Mutations in a nanobody modelled against a RovC-like DNA-binding domain

A tyrosine on a helix of the target, with leucines close by, marked the hydrophobic center of the site, and charged residues lay around its rim. The target was a T6SS transcription factor RovC-like DNA binding domain-containing protein from Alphaproteobacteria, and the binder was a nanobody (VHH). All structures and binding effects described here were predicted by computation, and none was measured experimentally.

Target sequence: MPKPELNPEIVEDVPWSETITDYDERHLIVYLRLLDAVAAGASDEAMSRIVLGIDPAREAERSRNALASHLRRARWMSDNGYRHLLTTGAH

Starting nanobody: QVQLVESGGGLVQAGGSLRLSCAASGLTSSIAVVGWFRQAPGKEREFVAAIFSNGNTNYADSVKGRFTISRDNSKNTQYLQMNSLKPEDTAVYYCAALAVYEGEDPYYKTYWGQGTQVTVSS

Folding the sequences together gives this model.
Amino acid sequence: MPKPELNPEIVEDVPWSETITDYDERHLIVYLRLLDAVAAGASDEAMSRIVLGIDPAREAERSRNALASHLRRARWMSDNGYRHLLTTGAH
Amino acid sequence: QVQLVESGGGLVQAGGSLRLSCAASGLTSSIAVVGWFRQAPGKEREFVAAIFSNGNTNYADSVKGRFTISRDNSKNTQYLQMNSLKPEDTAVYYCAALAVYEGEDPYYKTYWGQGTQVTVSS
């Protein structure tokens, strides 16, 4: 099982699954930071630059696509994925 | 070493209420999510409710509208308010937490309490 990373590689489209993926496990911290930023009212531009490390002024399309897919996955993690990690740890 | 201790379980009549508490100690990391699971005799442990570090909550369909999870960060304690209890809510309730360690070599770990019995009589 991969370890979470502080600065993992950011793909444009998060691999989607109804279960936790290796990508998700490497990006646990990214998802937490995105969820915190949304709750604090951060702009899309700020989240992309600060959390994803993608400059929307230089890479507008990549920034938009990566942010949308990571936000969608982070919400799934909040609704499902993190509780699945709790269940797995019950072993 | 993080330790979780549940309290507040007991016997209650159907339609009644209980509030479960989960006190955490030994915290040296970020807690991504805290929550409750339950296990009735002969059944698998099932998800009940969770509260995420940013305040987002998630509930099993069977408890939505009746149970409310909350957190008091000043006491490192989370609560499960259980209203309109039914006999099918009878189970051992377990507190759980997912900690994410963001140091030089990050990792995550789950912690579980010992459980507290909730019995709902008809």

Residues were numbered sequentially along each chain, not by an antibody scheme. In the starting model, the binder's Val33, Phe52 and Leu98 lay against the target's Tyr82, while framework Phe37 and Phe47 met the target's Leu86, Thr87 and Arg83. CDR3 extended over the target's Ile29 and N-terminal loop, forming salt bridges to Arg33 and Lys3. Each round mutated the running best, initially this design, and was compared with it.

Round 1 changed Gly103 to Lys in CDR3, and predicted binding was essentially unchanged. Both residues only grazed the target's Leu6, so the added charge apparently had no partner. A new hydrogen bond from the binder's Thr110 to the backbone of target Gly89 brought no evident benefit, and the starting design was kept.

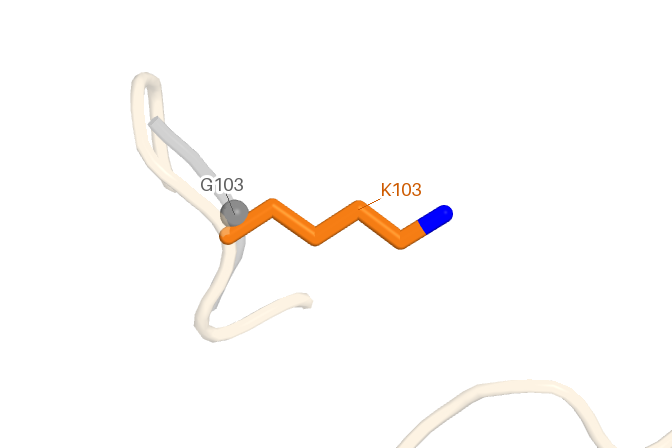
Gly103 to Lys, with the old side chain gray and the new one orange; target residues, blue in these close-ups, were too distant to be drawn. Each close-up shows one of several predicted models, with close polar atoms joined by dashes; some don't hold up in repeat predictions, and the text doesn't count them.

In round 2, Ala32 to Arg in CDR1 was predicted to strengthen binding greatly. Arginine rested against the target's Leu32, as alanine had, and the binder's Thr110 gained a hydrogen bond to the backbone of target Leu85. The longer side chain may have covered the leucine better, though these contacts hardly explained so large a gain. This variant became the running best.

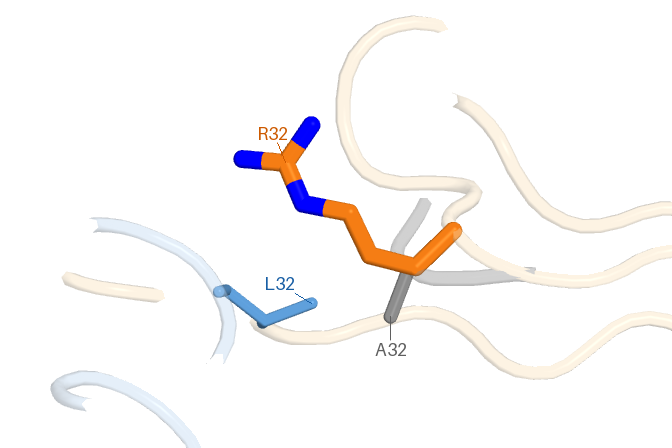
Ala32 to Arg beside target Leu32.

Round 3 combined Phe52 to Tyr in CDR2 with Leu98 to Phe and Val100 to Ile in CDR3, and predicted affinity was lower. Tyr52 hydrogen-bonded to the backbone of target Ser78 but lost phenylalanine's contacts with Leu32 and Leu35. Phe98 kept the same partners, and Ile100 additionally reached target Leu28. Extra bulk may have fitted this hydrophobic patch poorly, and the set was dropped.

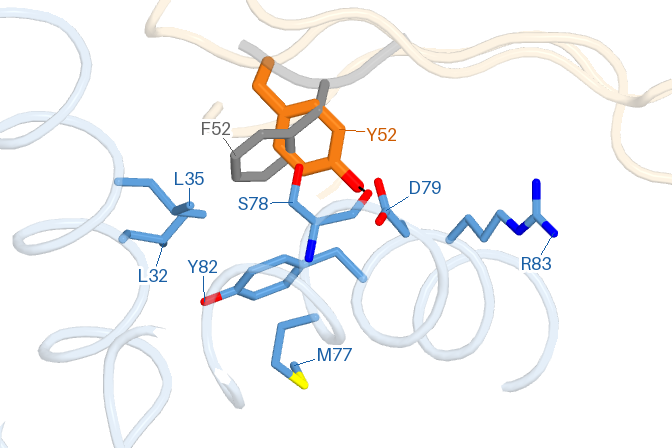
Phe52 to Tyr among target Leu32, Leu35, Ser78 and Tyr82.

Asp105 to Gln, in CDR3, left the modelled interaction about as strong in round 4. The salt bridge to target Lys3 disappeared, and glutamine found no lasting partner. This suggested that the ion pair contributed little, or that small packing shifts elsewhere compensated. Asp105 was retained.

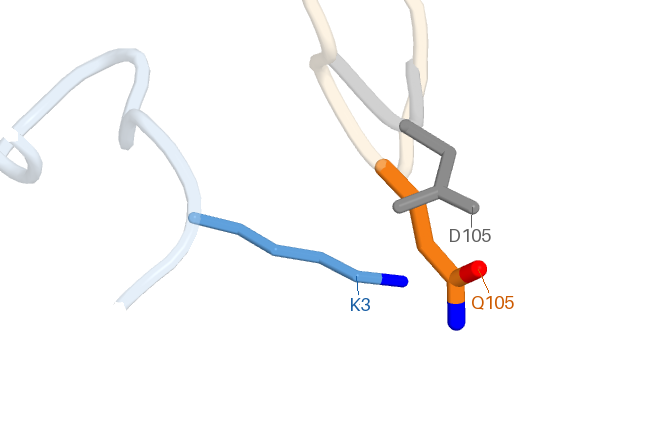
Asp105 to Gln near target Lys3.

With Glu102 to Met, Asp105 to Glu and Tyr108 to Phe, all in CDR3, round 5 scored below the running best. Met102 still touched target Ile29 but could not pair with Arg33, and Glu105 lost the link to Lys3. Phe108 traded the target's Leu85 and Ala90 for Ile29, Leu32 and Tyr82. Given round 4, the changes at 102 and 108 were the likelier causes. None was kept.

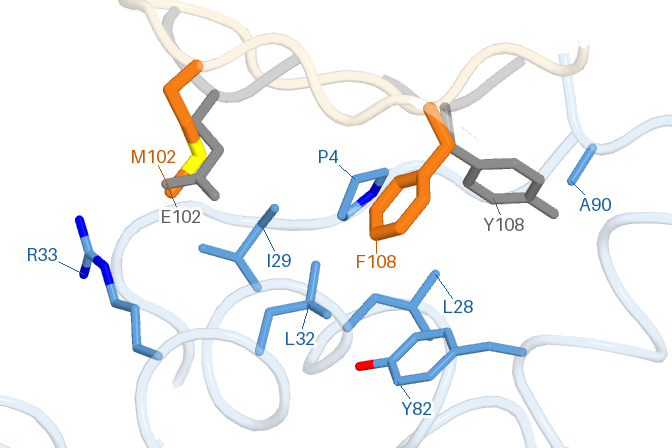
Tyr108 to Phe and Glu102 to Met, with target Pro4, Leu28, Ile29, Arg33 and Tyr82.

Round 6 introduced Phe52 to Arg, Glu102 to Gly and Tyr107 to Asn, and predicted binding was far weaker. The variant could not be placed reliably on the target and was discarded. It had put a charge where a ring met target Leu32, Leu35 and Tyr82, and removed the partner of target Arg33, either of which could have been costly. CDR3 Tyr107 had only brushed target Pro4.

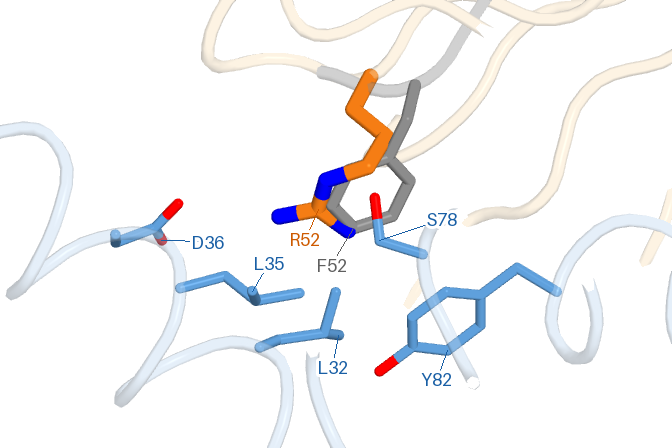
Phe52 to Arg, with target Leu32, Leu35, Asp36, Ser78 and Tyr82.

In round 7, Val33 to Asp, Ala96 to Val and Val100 to Leu lowered predicted affinity sharply. The binding geometry became uncertain, and the set was rejected. CDR1 Val33 had lain against target Tyr82 and Leu86, where burying a carboxylate would probably be expensive. The other mutations enlarged CDR3 side chains near target Leu86, Ile29 and Leu32, and may have added crowding.

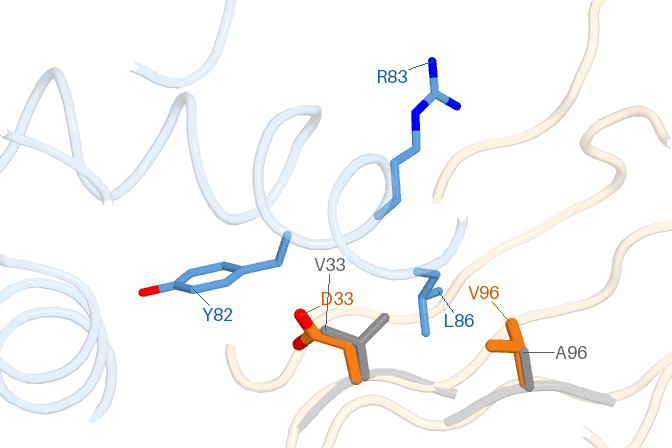
Val33 to Asp and Ala96 to Val, laid onto the earlier design's pose, with target Tyr82, Arg83 and Leu86.

Round 8 made Arg32 to Asn, Val100 to Gly and Tyr107 to Ala, and the modelled interaction became much weaker. Again no dependable complex emerged, and the running best stood. Arg32 and Val100 had both covered target Leu32, with Val100 also on Ile29, so shortening them plausibly uncovered that nonpolar surface.

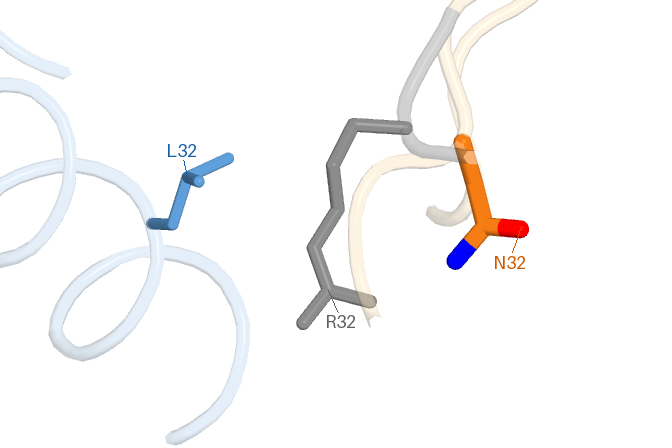
Arg32 to Asn, laid onto the earlier design's pose, with target Leu32.

Round 9 joined Asn56 to Asp and Tyr59 to Arg in CDR2 with Gly103 to Thr, and predicted binding was stronger. Position 56 lost its hydrogen bond to target Ser78, Arg59 made no persistent contact, and Thr103 only skimmed target Leu6. The binder's Asn54, however, now met target Asp36 and Ala39 and bonded to the Leu35 backbone, while its Asn58 left target Asp79. The benefit may therefore have come indirectly, from a resettled CDR2. All three mutations were carried forward.

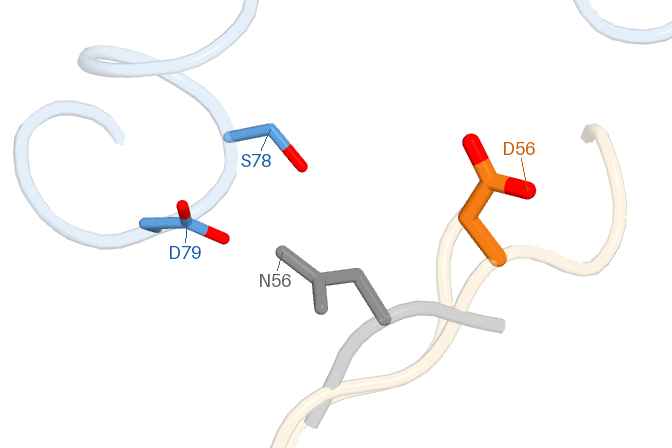
Asn56 to Asp near target Ser78 and Asp79.

In round 10, Val33 to Ile, Asn58 to Lys and Thr110 to Asn raised predicted affinity. Ile33 stayed on target Tyr82. In CDR2, Lys58 replaced a hydrogen bond to the backbone of target Ser78 with one to its side chain, and formed a salt bridge with Asp79. In CDR3, Asn110 bonded to the backbone of target Leu85 and Leu86 instead of Gly89, a role suited to an amide at a helix end. The binder's Asn54 also gained a hydrogen bond to target Asp36. The individual contributions were not separated, and all three mutations entered the running best.

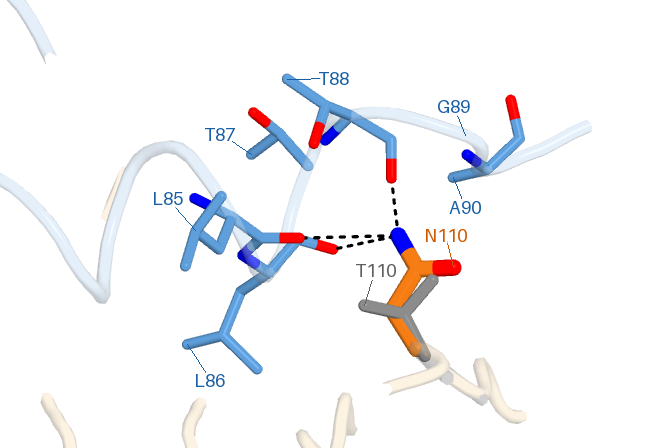
Thr110 to Asn beside target Leu85 through Ala90.

Phe52 to Gln, Ser53 to Lys and Lys58 to Arg, all in CDR2, scored far below the running best in round 11. Gln52 hydrogen-bonded to target Ser78 but no longer covered Tyr82, and Lys53, like the serine, had no stable partner. Arg58 kept the salt bridge to target Asp79 but lost Ser78 and approached the like-charged Arg75. Lost aromatic packing and repulsion probably outweighed the new bonds, and the set was dropped.

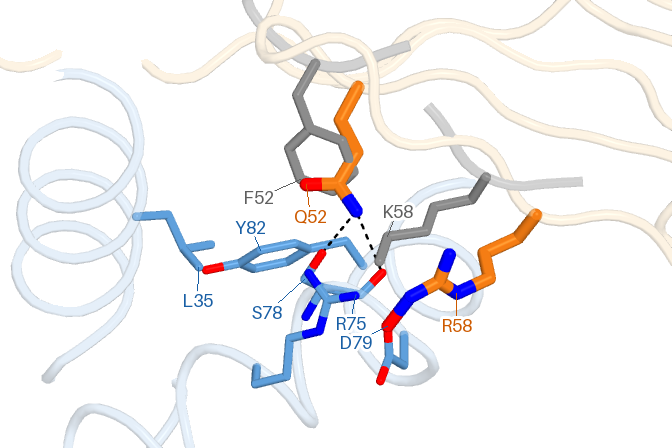
Phe52 to Gln and Lys58 to Arg, with target Arg75, Ser78, Asp79 and Tyr82.

Round 12 tested Ile33 to Val, Ala97 to Thr and Asn110 to Met, which together were predicted to weaken binding greatly. Val33 scarcely reached target Tyr82, and CDR3 position 97 remained marginal to target Leu86. Met110 lay on target Leu85, Leu86 and Gly89 without the backbone hydrogen bonds, suggesting that nonpolar contact was a poor substitute there. The running best was unchanged.

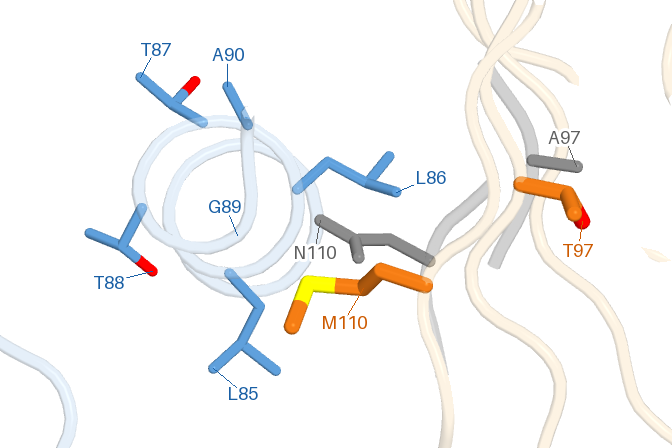
Asn110 to Met and Ala97 to Thr, with target Leu85 through Ala90.

Predicted affinity was lower in round 13, after Phe52 to Tyr, Lys58 to Phe and Tyr107 to Trp. Tyr52 added a bond to the backbone of target Ser78, as in round 3, and Trp107 remained peripheral. Phe58 touched target Ser78 and Asp79 but could offer neither a hydrogen bond nor a countercharge, a likely source of the loss. These mutations were not adopted.

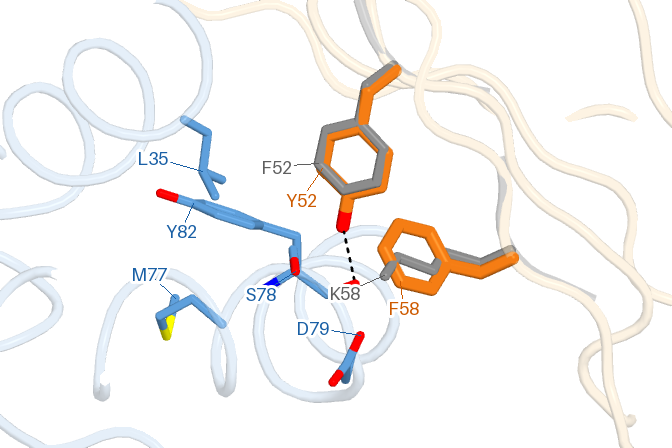
Phe52 to Tyr and Lys58 to Phe, with target Leu35, Ser78, Asp79 and Tyr82.

Round 14 restored starting residues through Arg32 to Ala, Thr103 to Gly and Asn110 to Thr, and predicted binding was much weaker. Arg32 had by now formed a salt bridge with target Asp36, which alanine could not make. Thr110 bonded to the backbone of target Leu85 but not Leu86, and position 103 stayed marginal. The binder's Asn54 also lost its bonds to target Leu35 and Asp36. The result was consistent with round 2, and the reversions were rejected.

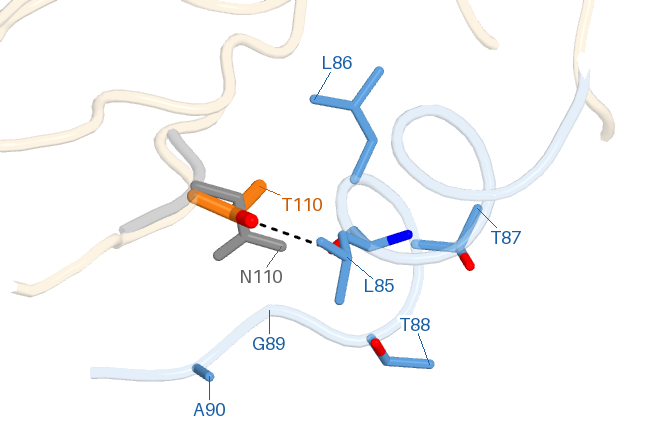
Asn110 to Thr beside target Leu85 through Ala90.

In round 15, Pro106 to Trp in CDR3 made the modelled interaction far weaker. Proline had nestled among the target's Pro4, Glu5, Leu6 and Ile29, whereas tryptophan kept only the last two. The binder's Arg32 also lost target Leu32 and Asp36. A small, rigid ring apparently both fitted this spot and helped hold the interface in register, so Pro106 stayed.

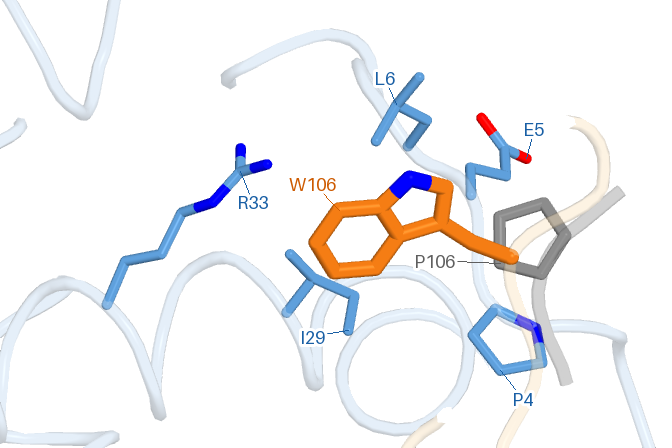
Pro106 to Trp among target Pro4, Glu5, Leu6, Ile29 and Arg33.

Round 16 changed Arg32 to Tyr, and predicted affinity fell steeply. Tyrosine still lay on target Leu32, but the salt bridge to Asp36 was gone, as were the binder's Asn54 bonds to target Leu35 and Asp36. Size alone thus seemed insufficient, and arginine, with its flexible stem and positive tip, was retained.

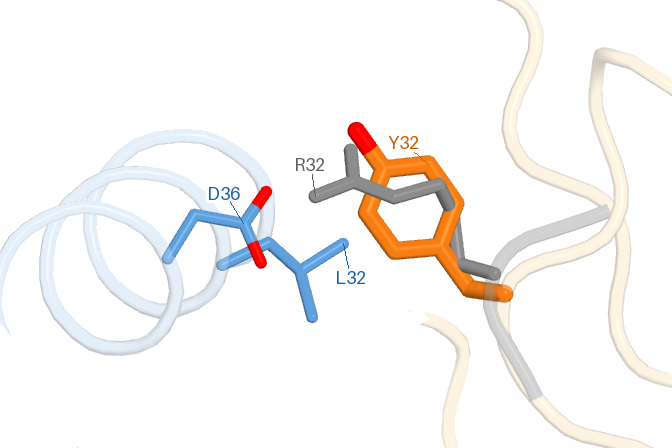
Arg32 to Tyr beside target Leu32 and Asp36.

Round 17, with Asn54 to Tyr, Pro106 to Met and Asn110 to Ile, scored far below the running best. The binder shifted on the target. Tyr54 exchanged asparagine's bonds for others to target Asp36 and Ser78, Met106 made no sustained contact, and Ile110 could not bond to the backbone of target Leu85 and Leu86. The losses at 106 and 110 echoed earlier rounds, leaving the effect of Tyr54 unclear. The variant was discarded.

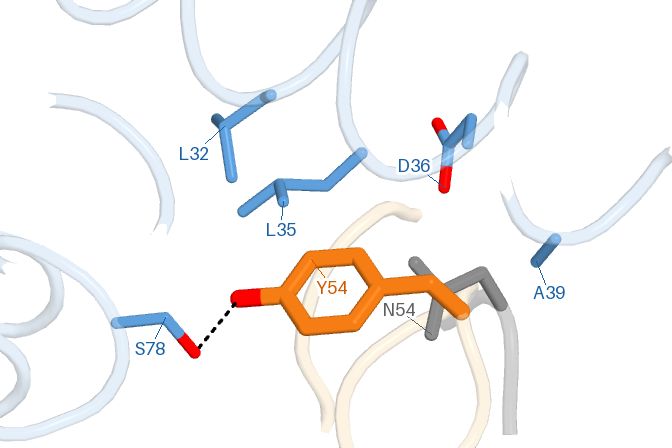
Asn54 to Tyr among target Leu32, Leu35, Asp36, Ala39 and Ser78.

In round 18, Ile33 to Gly, Asp105 to Thr and Tyr107 to Phe were predicted to weaken binding severely. Gly33 gave up the contact with target Tyr82, Thr105 lost the salt bridge to target Lys3, and Phe107 remained at the fringe. Because that bridge had seemed dispensable in round 4, the missing side chain at 33 was the likeliest cause. None was kept.

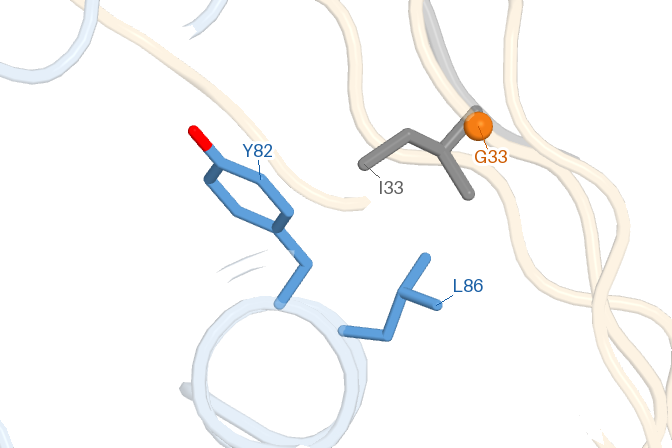
Ile33 to Gly, with target Tyr82 and Leu86.

The best design overall came from round 10 and carried Arg32, Ile33, Asp56, Lys58, Arg59, Thr103 and Asn110. Its interface was modelled with confidence, and its predicted binding was far stronger than that of the starting nanobody.

Final nanobody: QVQLVESGGGLVQAGGSLRLSCAASGLTSSIRIVGWFRQAPGKEREFVAAIFSNGDTKRADSVKGRFTISRDNSKNTQYLQMNSLKPEDTAVYYCAALAVYETEDPYYKNYWGQGTQVTVSS

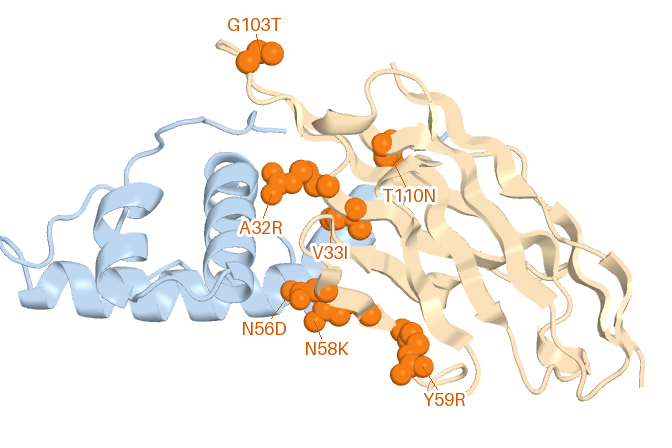
The whole final complex, with the target pale blue, the binder pale orange and the side chains that differ from the start as orange spheres.

The predictions favored a nonpolar center with well-matched polar groups at its edges. Single mutations gave the clearest support to the binder's Arg32, spanning target Leu32 and Asp36, and Pro106, fitted between the target's N-terminal loop and Ile29. Evidence from combined mutations favored a branched hydrophobic residue at binder position 33 and phenylalanine at 52 against target Tyr82, with Leu98 and Val100 covering the neighboring leucines and Ile29. At the rim, it favored Lys58 for target Ser78 and Asp79, Glu102 for target Arg33, and the amides of Asn54 and Asn110 for exposed target backbone. Framework Phe37, Phe47 and Trp112 also contacted the target but were never varied, while Gln105 and Lys103 were tolerated. The predictions argued against tyrosine or alanine at binder position 32 and tryptophan at 106. Less directly, they disfavored charge or glycine in the hydrophobic center, nonpolar residues at 58 and 110, and a positive group reaching toward target Arg75.